# Side-chain changes in a minibinder against UPF0102 protein EV698_0134

The target was EV698_0134, a UPF0102 family protein from Pseudomonadota, or possibly one domain of it. The site centred on a β-strand near its C-terminus, together with a neighbouring helix and nearby loops.

Target sequence: MSQTSQDKGAAAEEDALRYLQREGLRLRARNFRIRRGEIDLIMEDSGEIVFVEVRARTPSRFGDGIDSITSAKKRRLIAAAKAWLQRQRNEPMTRFDVIAVTPGSHQVEWIRDAFHADE

Starting minibinder, 64 residues: MEGLAARGRALAEEVLRQFLDDHGVSAREISDVNARVYLDRDGYRINVSFRWRGKTVELDAPLP

Folding the sequences together gives this model.
Amino acid sequence: MSQTSQDKGAAAEEDALRYLQREGLRLRARNFRIRRGEIDLIMEDSGEIVFVEVRARTPSRFGDGIDSITSAKKRRLIAAAKAWLQRQRNEPMTRFDVIAVTPGSHQVEWIRDAFHADE
Amino acid sequence: MEGLAARGRALAEEVLRQFLDDHGVSAREISDVNARVYLDRDGYRINVSFRWRGKTVELDAPLP
């Protein structure tokens, strides 16, 4: 079972990237990591920087929704986002999105602006 | 045989119902529902967008 989560994550990330690019977003970075956090995808949407958490969705009636991101995961996302922004020479508008992808079926659930940094 | 638009509407209703069920969401909590059928490299797809809890949600699935 442990190998399944890594495999699902890689497939889900690729599907999410393809979908977001189809929707007109431009890739800025993948798998950005610092000691205390990571971001799966950093995209640009009409000048807004979008920090994207990608989830592999397992078909299930319980708890697999994209709105169930933990406070610990939010903190890791926020930490990485701040680090990435400090490397930029501008101060863009930003948001955090969550996208869940069912590998194999290529079904997508995309919640735009899923949480704010001060939540 | 149902046409593309009819199949698209049926799938849109199904994917929306699945989202509501998966998240324990009432239909009264969503608004501005829009569905579209479009062609991608691998065939037709359905996209359903709506507002939920102050957010924009998009559901996207292959349309066989």

Nothing was measured at the bench: every structure and every effect on binding described here was computed.

In the starting model, the binder's third strand paired with the target strand, making backbone hydrogen bonds to target Val108, Trp110 and Arg112. The binder's first helix lay against target Arg57, Asp67 and Glu109, while its first two strands and the loop between them faced the target helix bearing Tyr19, Arg22 and Glu23. Each mutant carried a single change to the best design so far.

## Thr56→Gln

Binder Thr56, on the third strand, packed against target Arg112 and shared a backbone hydrogen bond with it. The predicted consequence of changing it to glutamine was that binding was preserved. Gln56 made the same contacts, which suggests that the backbone pairing did not depend on threonine's branched side chain. The starting design was kept.

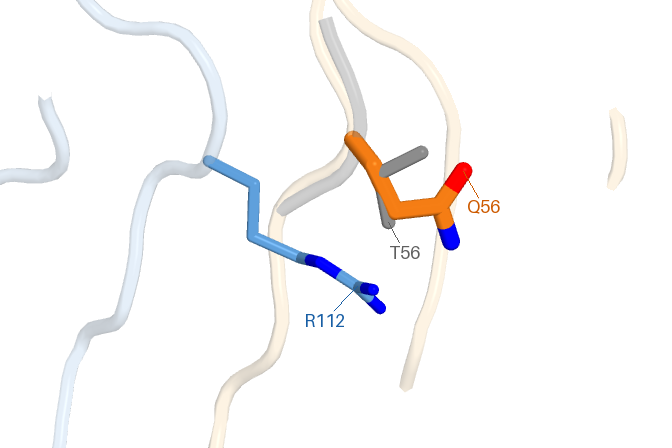
Thr56→Gln beside target Arg112, with the old side chain in gray, the new one in orange and the target in blue. Only one of the repeated predictions is pictured each time, with dashes for its possible hydrogen bonds; a bond that most other predictions lack is treated as absent in the text.

## Asp60→Glu

Further along that strand, binder Asp60 paired with the backbone of target Val108 and rested on target Tyr19, close to the like charge of Glu23. With glutamate, predicted binding deteriorated sharply against the best design so far. The mutant could not be placed reliably on the target. Since the charge was unchanged, the extra methylene may have spoiled the fit against Tyr19 or brought the acid nearer Glu23. Asp60 stayed.

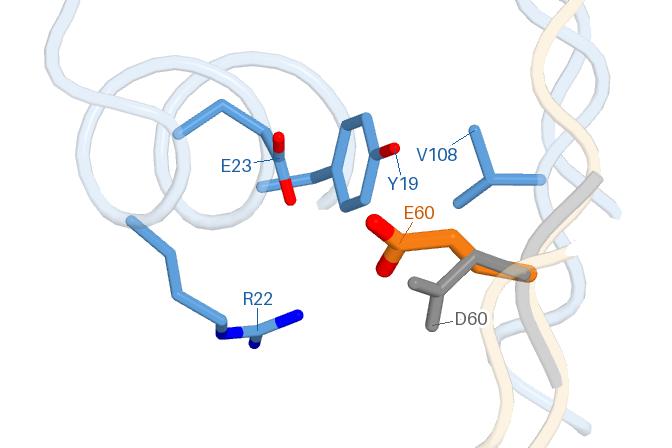
Asp60→Glu, laid onto the earlier design's pose, with target Tyr19, Arg22, Glu23 and Val108.

## Asp42→Gly

Binder Asp42, in the loop between the first two strands, formed a salt bridge with target Arg18. The modelled grip of the glycine mutant neither tightened nor loosened. Gly42 made no lasting contact with the target, so the bridge was probably worth little, as is common for ion pairs that compete with water. The change was not carried forward.

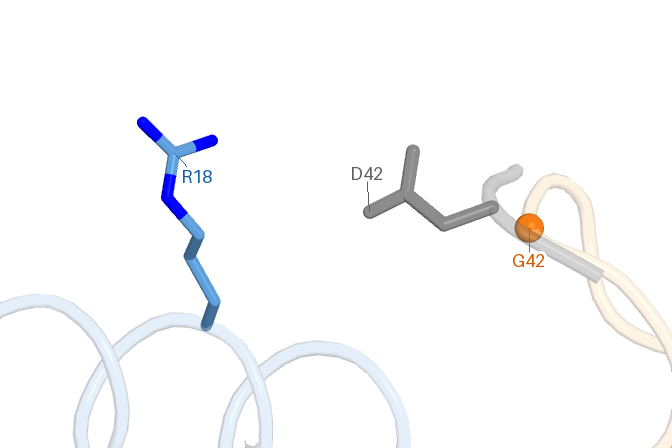
Asp42→Gly with target Arg18.

## Asp40→Trp

In the same loop, binder Asp40 lay against target Arg22 and formed a salt bridge with it. Changing it to tryptophan left predicted binding about the same. Trp40 kept the packing without the charge pair, while binder Trp52 lost its contact with target Ile111. An indole can sit favorably against arginine, which may have offset those losses. Asp40 was retained.

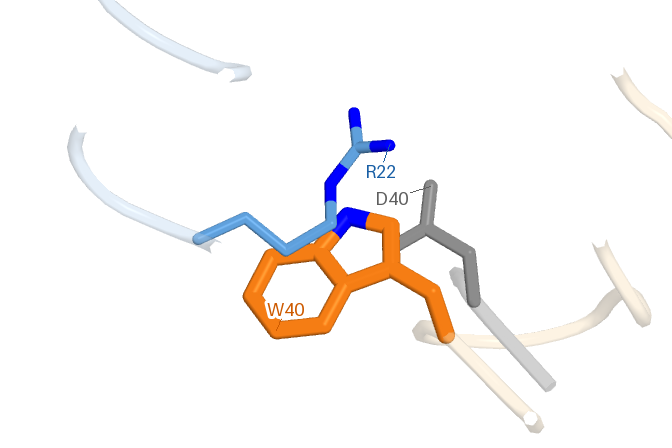
Asp40→Trp with target Arg22.

## Lys55→Gln

Binder Lys55, early in the third strand, lay across target Ile111, Asp113 and Ala114. With glutamine there, computed binding fell far below that of the best design so far, and no dependable pose emerged. Lysine's long aliphatic stem may have suited this surface, with its charge complementing Asp113, although no salt bridge had been seen. Lys55 stayed.

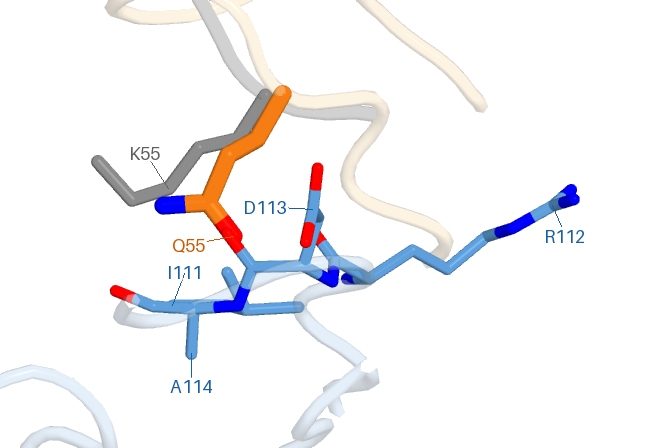
Lys55→Gln, laid onto the earlier design's pose, with target Ile111, Arg112, Asp113 and Ala114.

## Glu58→Val

Binder Glu58, in the middle of the third strand, paired with the backbone of target Trp110 and packed against that residue. It also hydrogen-bonded to target Tyr19 and bridged to Arg112, but sat near the negative charge of Glu23. The valine mutant's predicted grip tightened, and it became the best design so far.

Val58 kept only the pairing and packing with Trp110, and binder Tyr38 lost its hydrogen bond to target Arg22. Valine favors a strand conformation, sheds water cheaply and would not repel Glu23, which together probably outweighed the lost polar contacts.

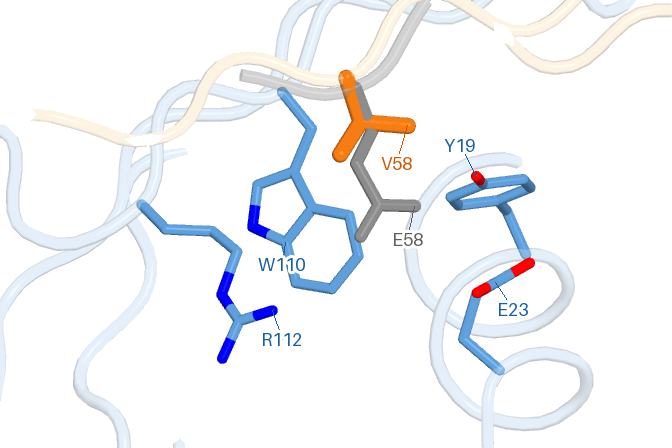
Glu58→Val with target Tyr19, Glu23, Trp110 and Arg112.

## Asp40→Ala

Binder Asp40, still packed and charge-paired with target Arg22, was next cut back to alanine. The consequence was much weaker predicted binding, with no trustworthy placement of the binder. Since tryptophan had been tolerated, this position may need a side chain that reaches Arg22, whether charged or not. The comparison is imperfect, because tryptophan was tried while binder Tyr38 still held that arginine too. Asp40 was kept.

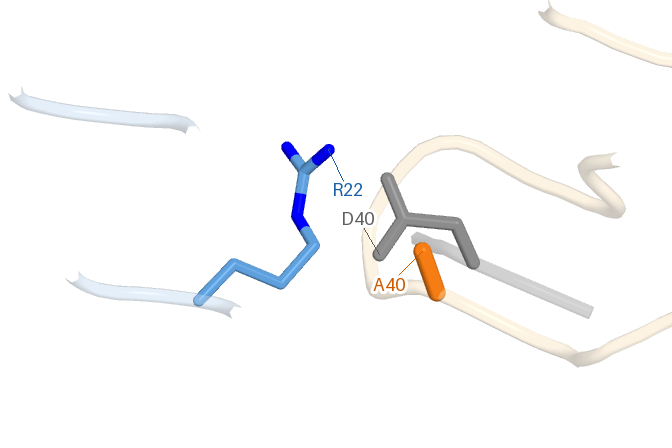
Asp40→Ala with target Arg22.

## Val58→Tyr

Binder Val58 met target Trp110 through both backbone pairing and packing. With tyrosine, modelled binding deteriorated relative to the best design so far. Tyr58 kept those contacts and also reached target Arg112, while binder Trp52 picked up target Ile66. The added contacts do not explain the loss, though a compact side chain may simply have fitted better beside Trp110. Val58 stayed.

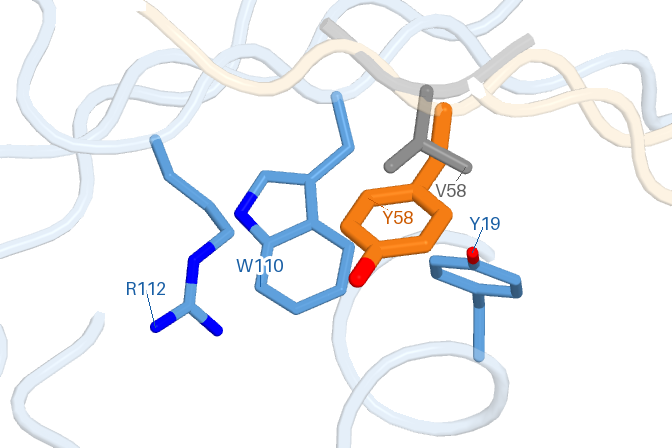
Val58→Tyr with target Tyr19, Trp110 and Arg112.

## Asp22→Arg

On the binder's first helix, Asp22 formed a salt bridge with target Arg57 but also lay near the negative charge of target Glu109. With the charge reversed to arginine, the predicted grip tightened. Binder Arg22 now bridged to Glu109 and packed along Arg57, despite their like charges. Arginines can stack on one another, so the repulsion may have been a modest price for engaging Glu109. The change was carried forward with Val58.

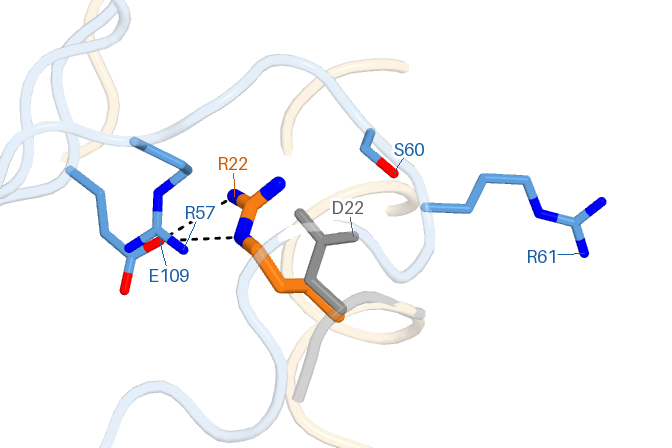
Binder Asp22→Arg with target Arg57, Ser60, Arg61 and Glu109.

## Asp42→Glu

By this stage binder Asp42 had no persistent contact with the target. Lengthening it to glutamate preserved predicted binding. Glu42 found no regular partner either, which agreed with the indifference to glycine at this loop position. Asp42 remained.

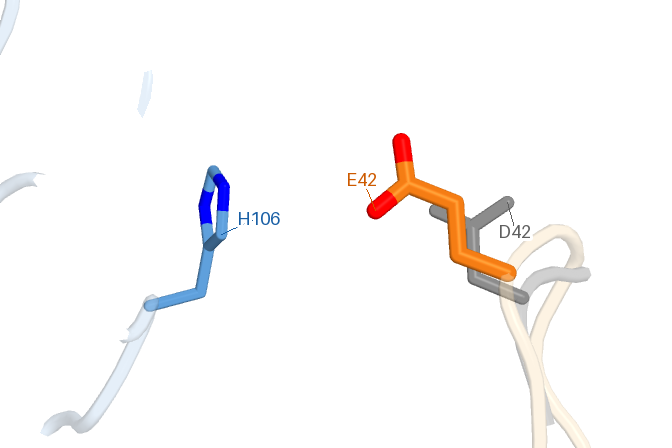
Asp42→Glu with target His106.

## Leu59→Arg

Binder Leu59, on the third strand, rested against target Glu109. With arginine, predicted binding deteriorated severely against the best design so far. Arg59 kept the packing and added a salt bridge to Glu109, but binder Asp60 lost a hydrogen bond that it had by then formed with target Tyr19. Binder Arg22 already paired with Glu109, so another arginine may have crowded positive charge into a place better served by a hydrophobic residue. Leu59 stayed.

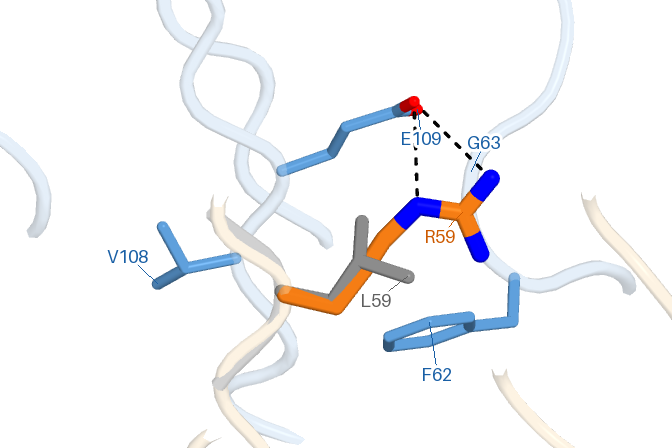
Leu59→Arg with target Phe62, Gly63, Val108 and Glu109.

## Ala61→Lys

Binder Ala61, toward the end of the third strand, sat against target Gln107. The lysine mutant's modelled grip loosened. Lys61 still touched Gln107, but binder Asn47 lost its hydrogen bond to target Tyr19. The longer side chain gained no new partner and may have nudged the sheet out of position. Ala61 was kept.

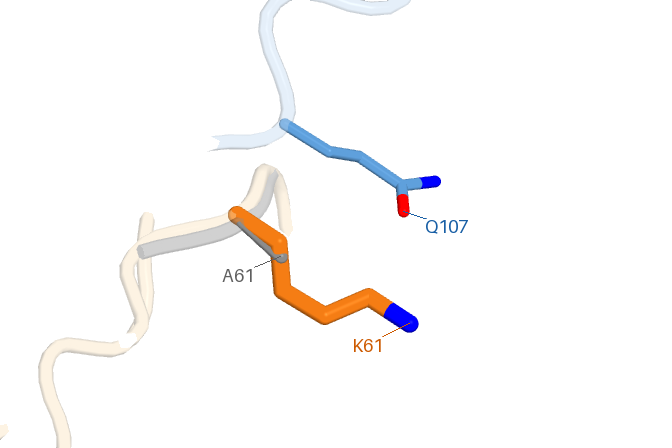
Ala61→Lys with target Gln107.

## Leu59→Met

Binder Leu59, lying against target Glu109, was this time changed to methionine. The computed consequence was weaker binding. Met59 only grazed target Gln107, Val108 and Glu109. Taken with the arginine mutant, this suggests that leucine's branched shape filled the space better than a long, flexible chain, even a nonpolar one. Leucine was again retained.

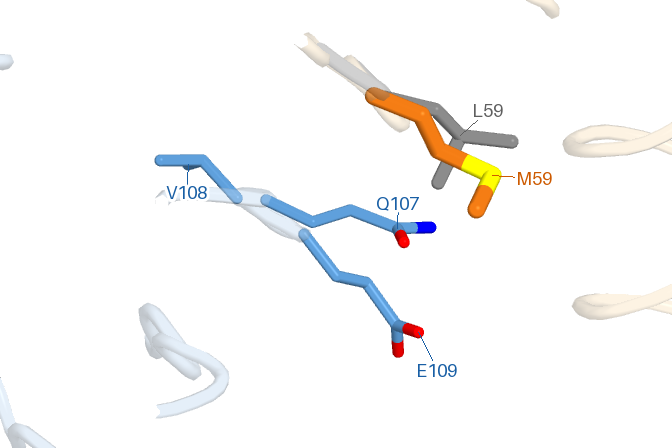
Leu59→Met with target Gln107, Val108 and Glu109.

## Phe19→Lys

Binder Phe19 packed against target Glu109 from the first helix. With lysine in its place, predicted binding fell below that of the best design so far. Lys19 formed a salt bridge with Glu109 but came near the positive charge of target Arg57. Meanwhile binder Arg22 lost its bridge to Glu109 and its closeness to the Arg57 charge, and binder His23 lost its hydrogen bond to Glu109. The lysine seems to have displaced the glutamate's existing partners while giving up the ring's packing. Phe19 stayed.

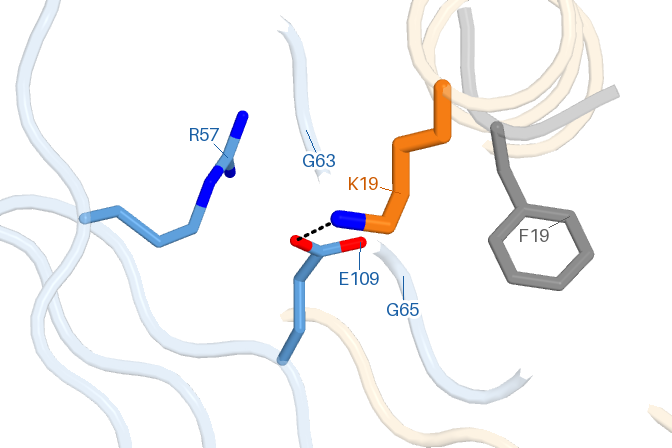
Phe19→Lys, with the old binder laid onto the new pose, beside target Arg57, Gly63, Gly65 and Glu109.

## Asn47→Phe

Binder Asn47, on the second strand, hydrogen-bonded to target Tyr19. The phenylalanine mutant's predicted grip loosened. The ring merely brushed target Tyr19 and Glu23, and binder Asp40 no longer packed against target Arg22. A polar contact had apparently been traded for bulk that found little to rest on, and the change was dropped.

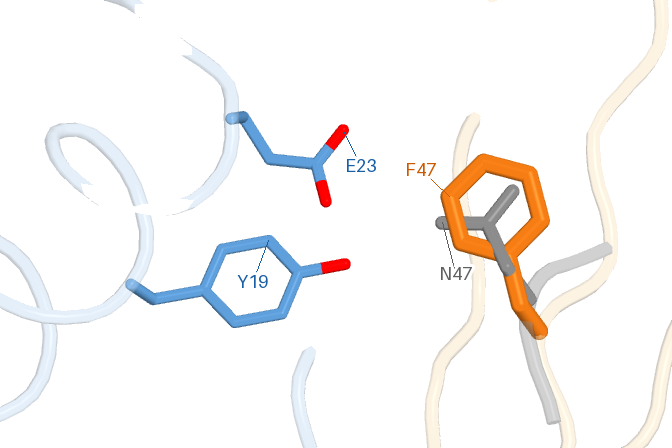
Asn47→Phe with target Tyr19 and Glu23.

## Asn47→Arg

The same binder Asn47, with its hydrogen bond to target Tyr19, was then changed to arginine. The predicted consequence was stronger binding. Arg47 gave up Tyr19 for a salt bridge with target Glu23, and binder His23 regained the hydrogen bond to target Asp67 seen in the starting model. Glu23 lay close to binder Asp60, so a positive charge here plausibly eased their repulsion as well as forming a pair of its own. This mutant became the best design so far.

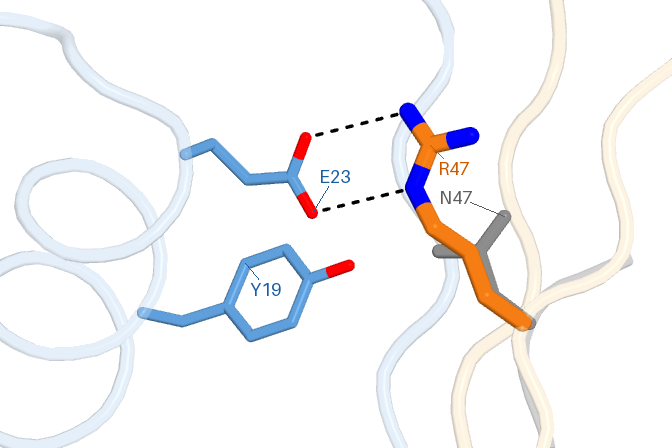
Asn47→Arg with target Tyr19 and Glu23.

## Asp42→Glu again

Binder Asp42, still without a stable target partner, was changed to glutamate in the new background. Predicted binding held steady against the best design so far. Glu42 again made no sustained contact, presumably because the position lay at the fringe of the interface. Asp42 was kept.

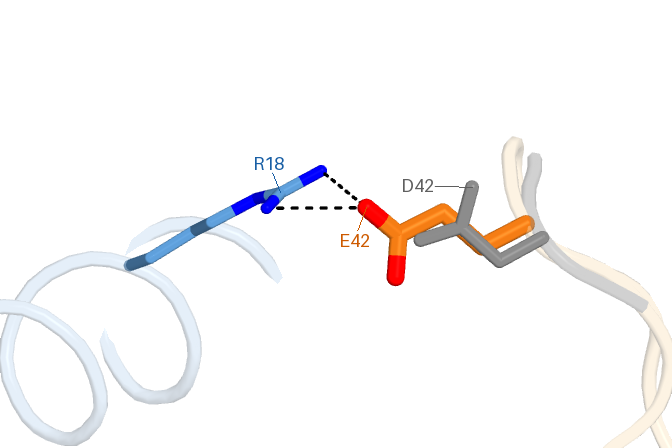
Asp42→Glu with target Arg18.

## The resulting design and what the target favors

The best design overall combined Glu58→Val, Asp22→Arg and Asn47→Arg. It was predicted to bind far better than the starting design, and its interface was modelled with confidence.

Final sequence: MEGLAARGRALAEEVLRQFLDRHGVSAREISDVNARVYLDRDGYRIRVSFRWRGKTVVLDAPLP

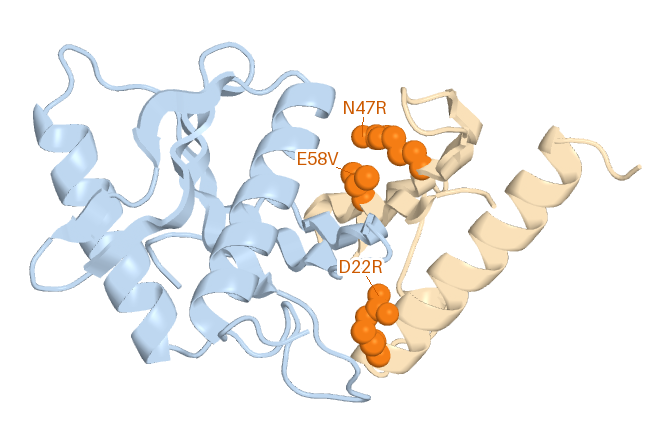
The whole final complex, with the target in pale blue, the binder in pale orange and the side chains that differ from the start as orange spheres.

The predictions favored a binder built around strand pairing, with binder positions 56, 58 and 60 bonded to the backbone of target Arg112, Trp110 and Val108. Along that binder strand, they preferred a long lysine at 55, a compact hydrophobic valine at 58, a branched leucine at 59, a short aspartate at 60 and a small alanine at 61. Position 56 accepted either threonine or glutamine.

Beside the strand, they favored arginines that reached the target's acids, from binder position 22 to Glu109 and from position 47 to Glu23. Binder Phe19 was better left to pack against Glu109, and position 40 appeared to need enough side chain to engage target Arg22. Binder position 42 made little difference.

The changes to avoid, on these predictions, were longer or bulkier side chains at binder positions 58 to 61, glutamine at 55, alanine at 40, phenylalanine at 47, and further positive charges around target Glu109 once it had a partner. A new salt bridge was no guarantee of better modelled binding: those from positions 22 and 47 accompanied gains, whereas those that replaced the hydrophobic side chains at 19 and 59 accompanied losses.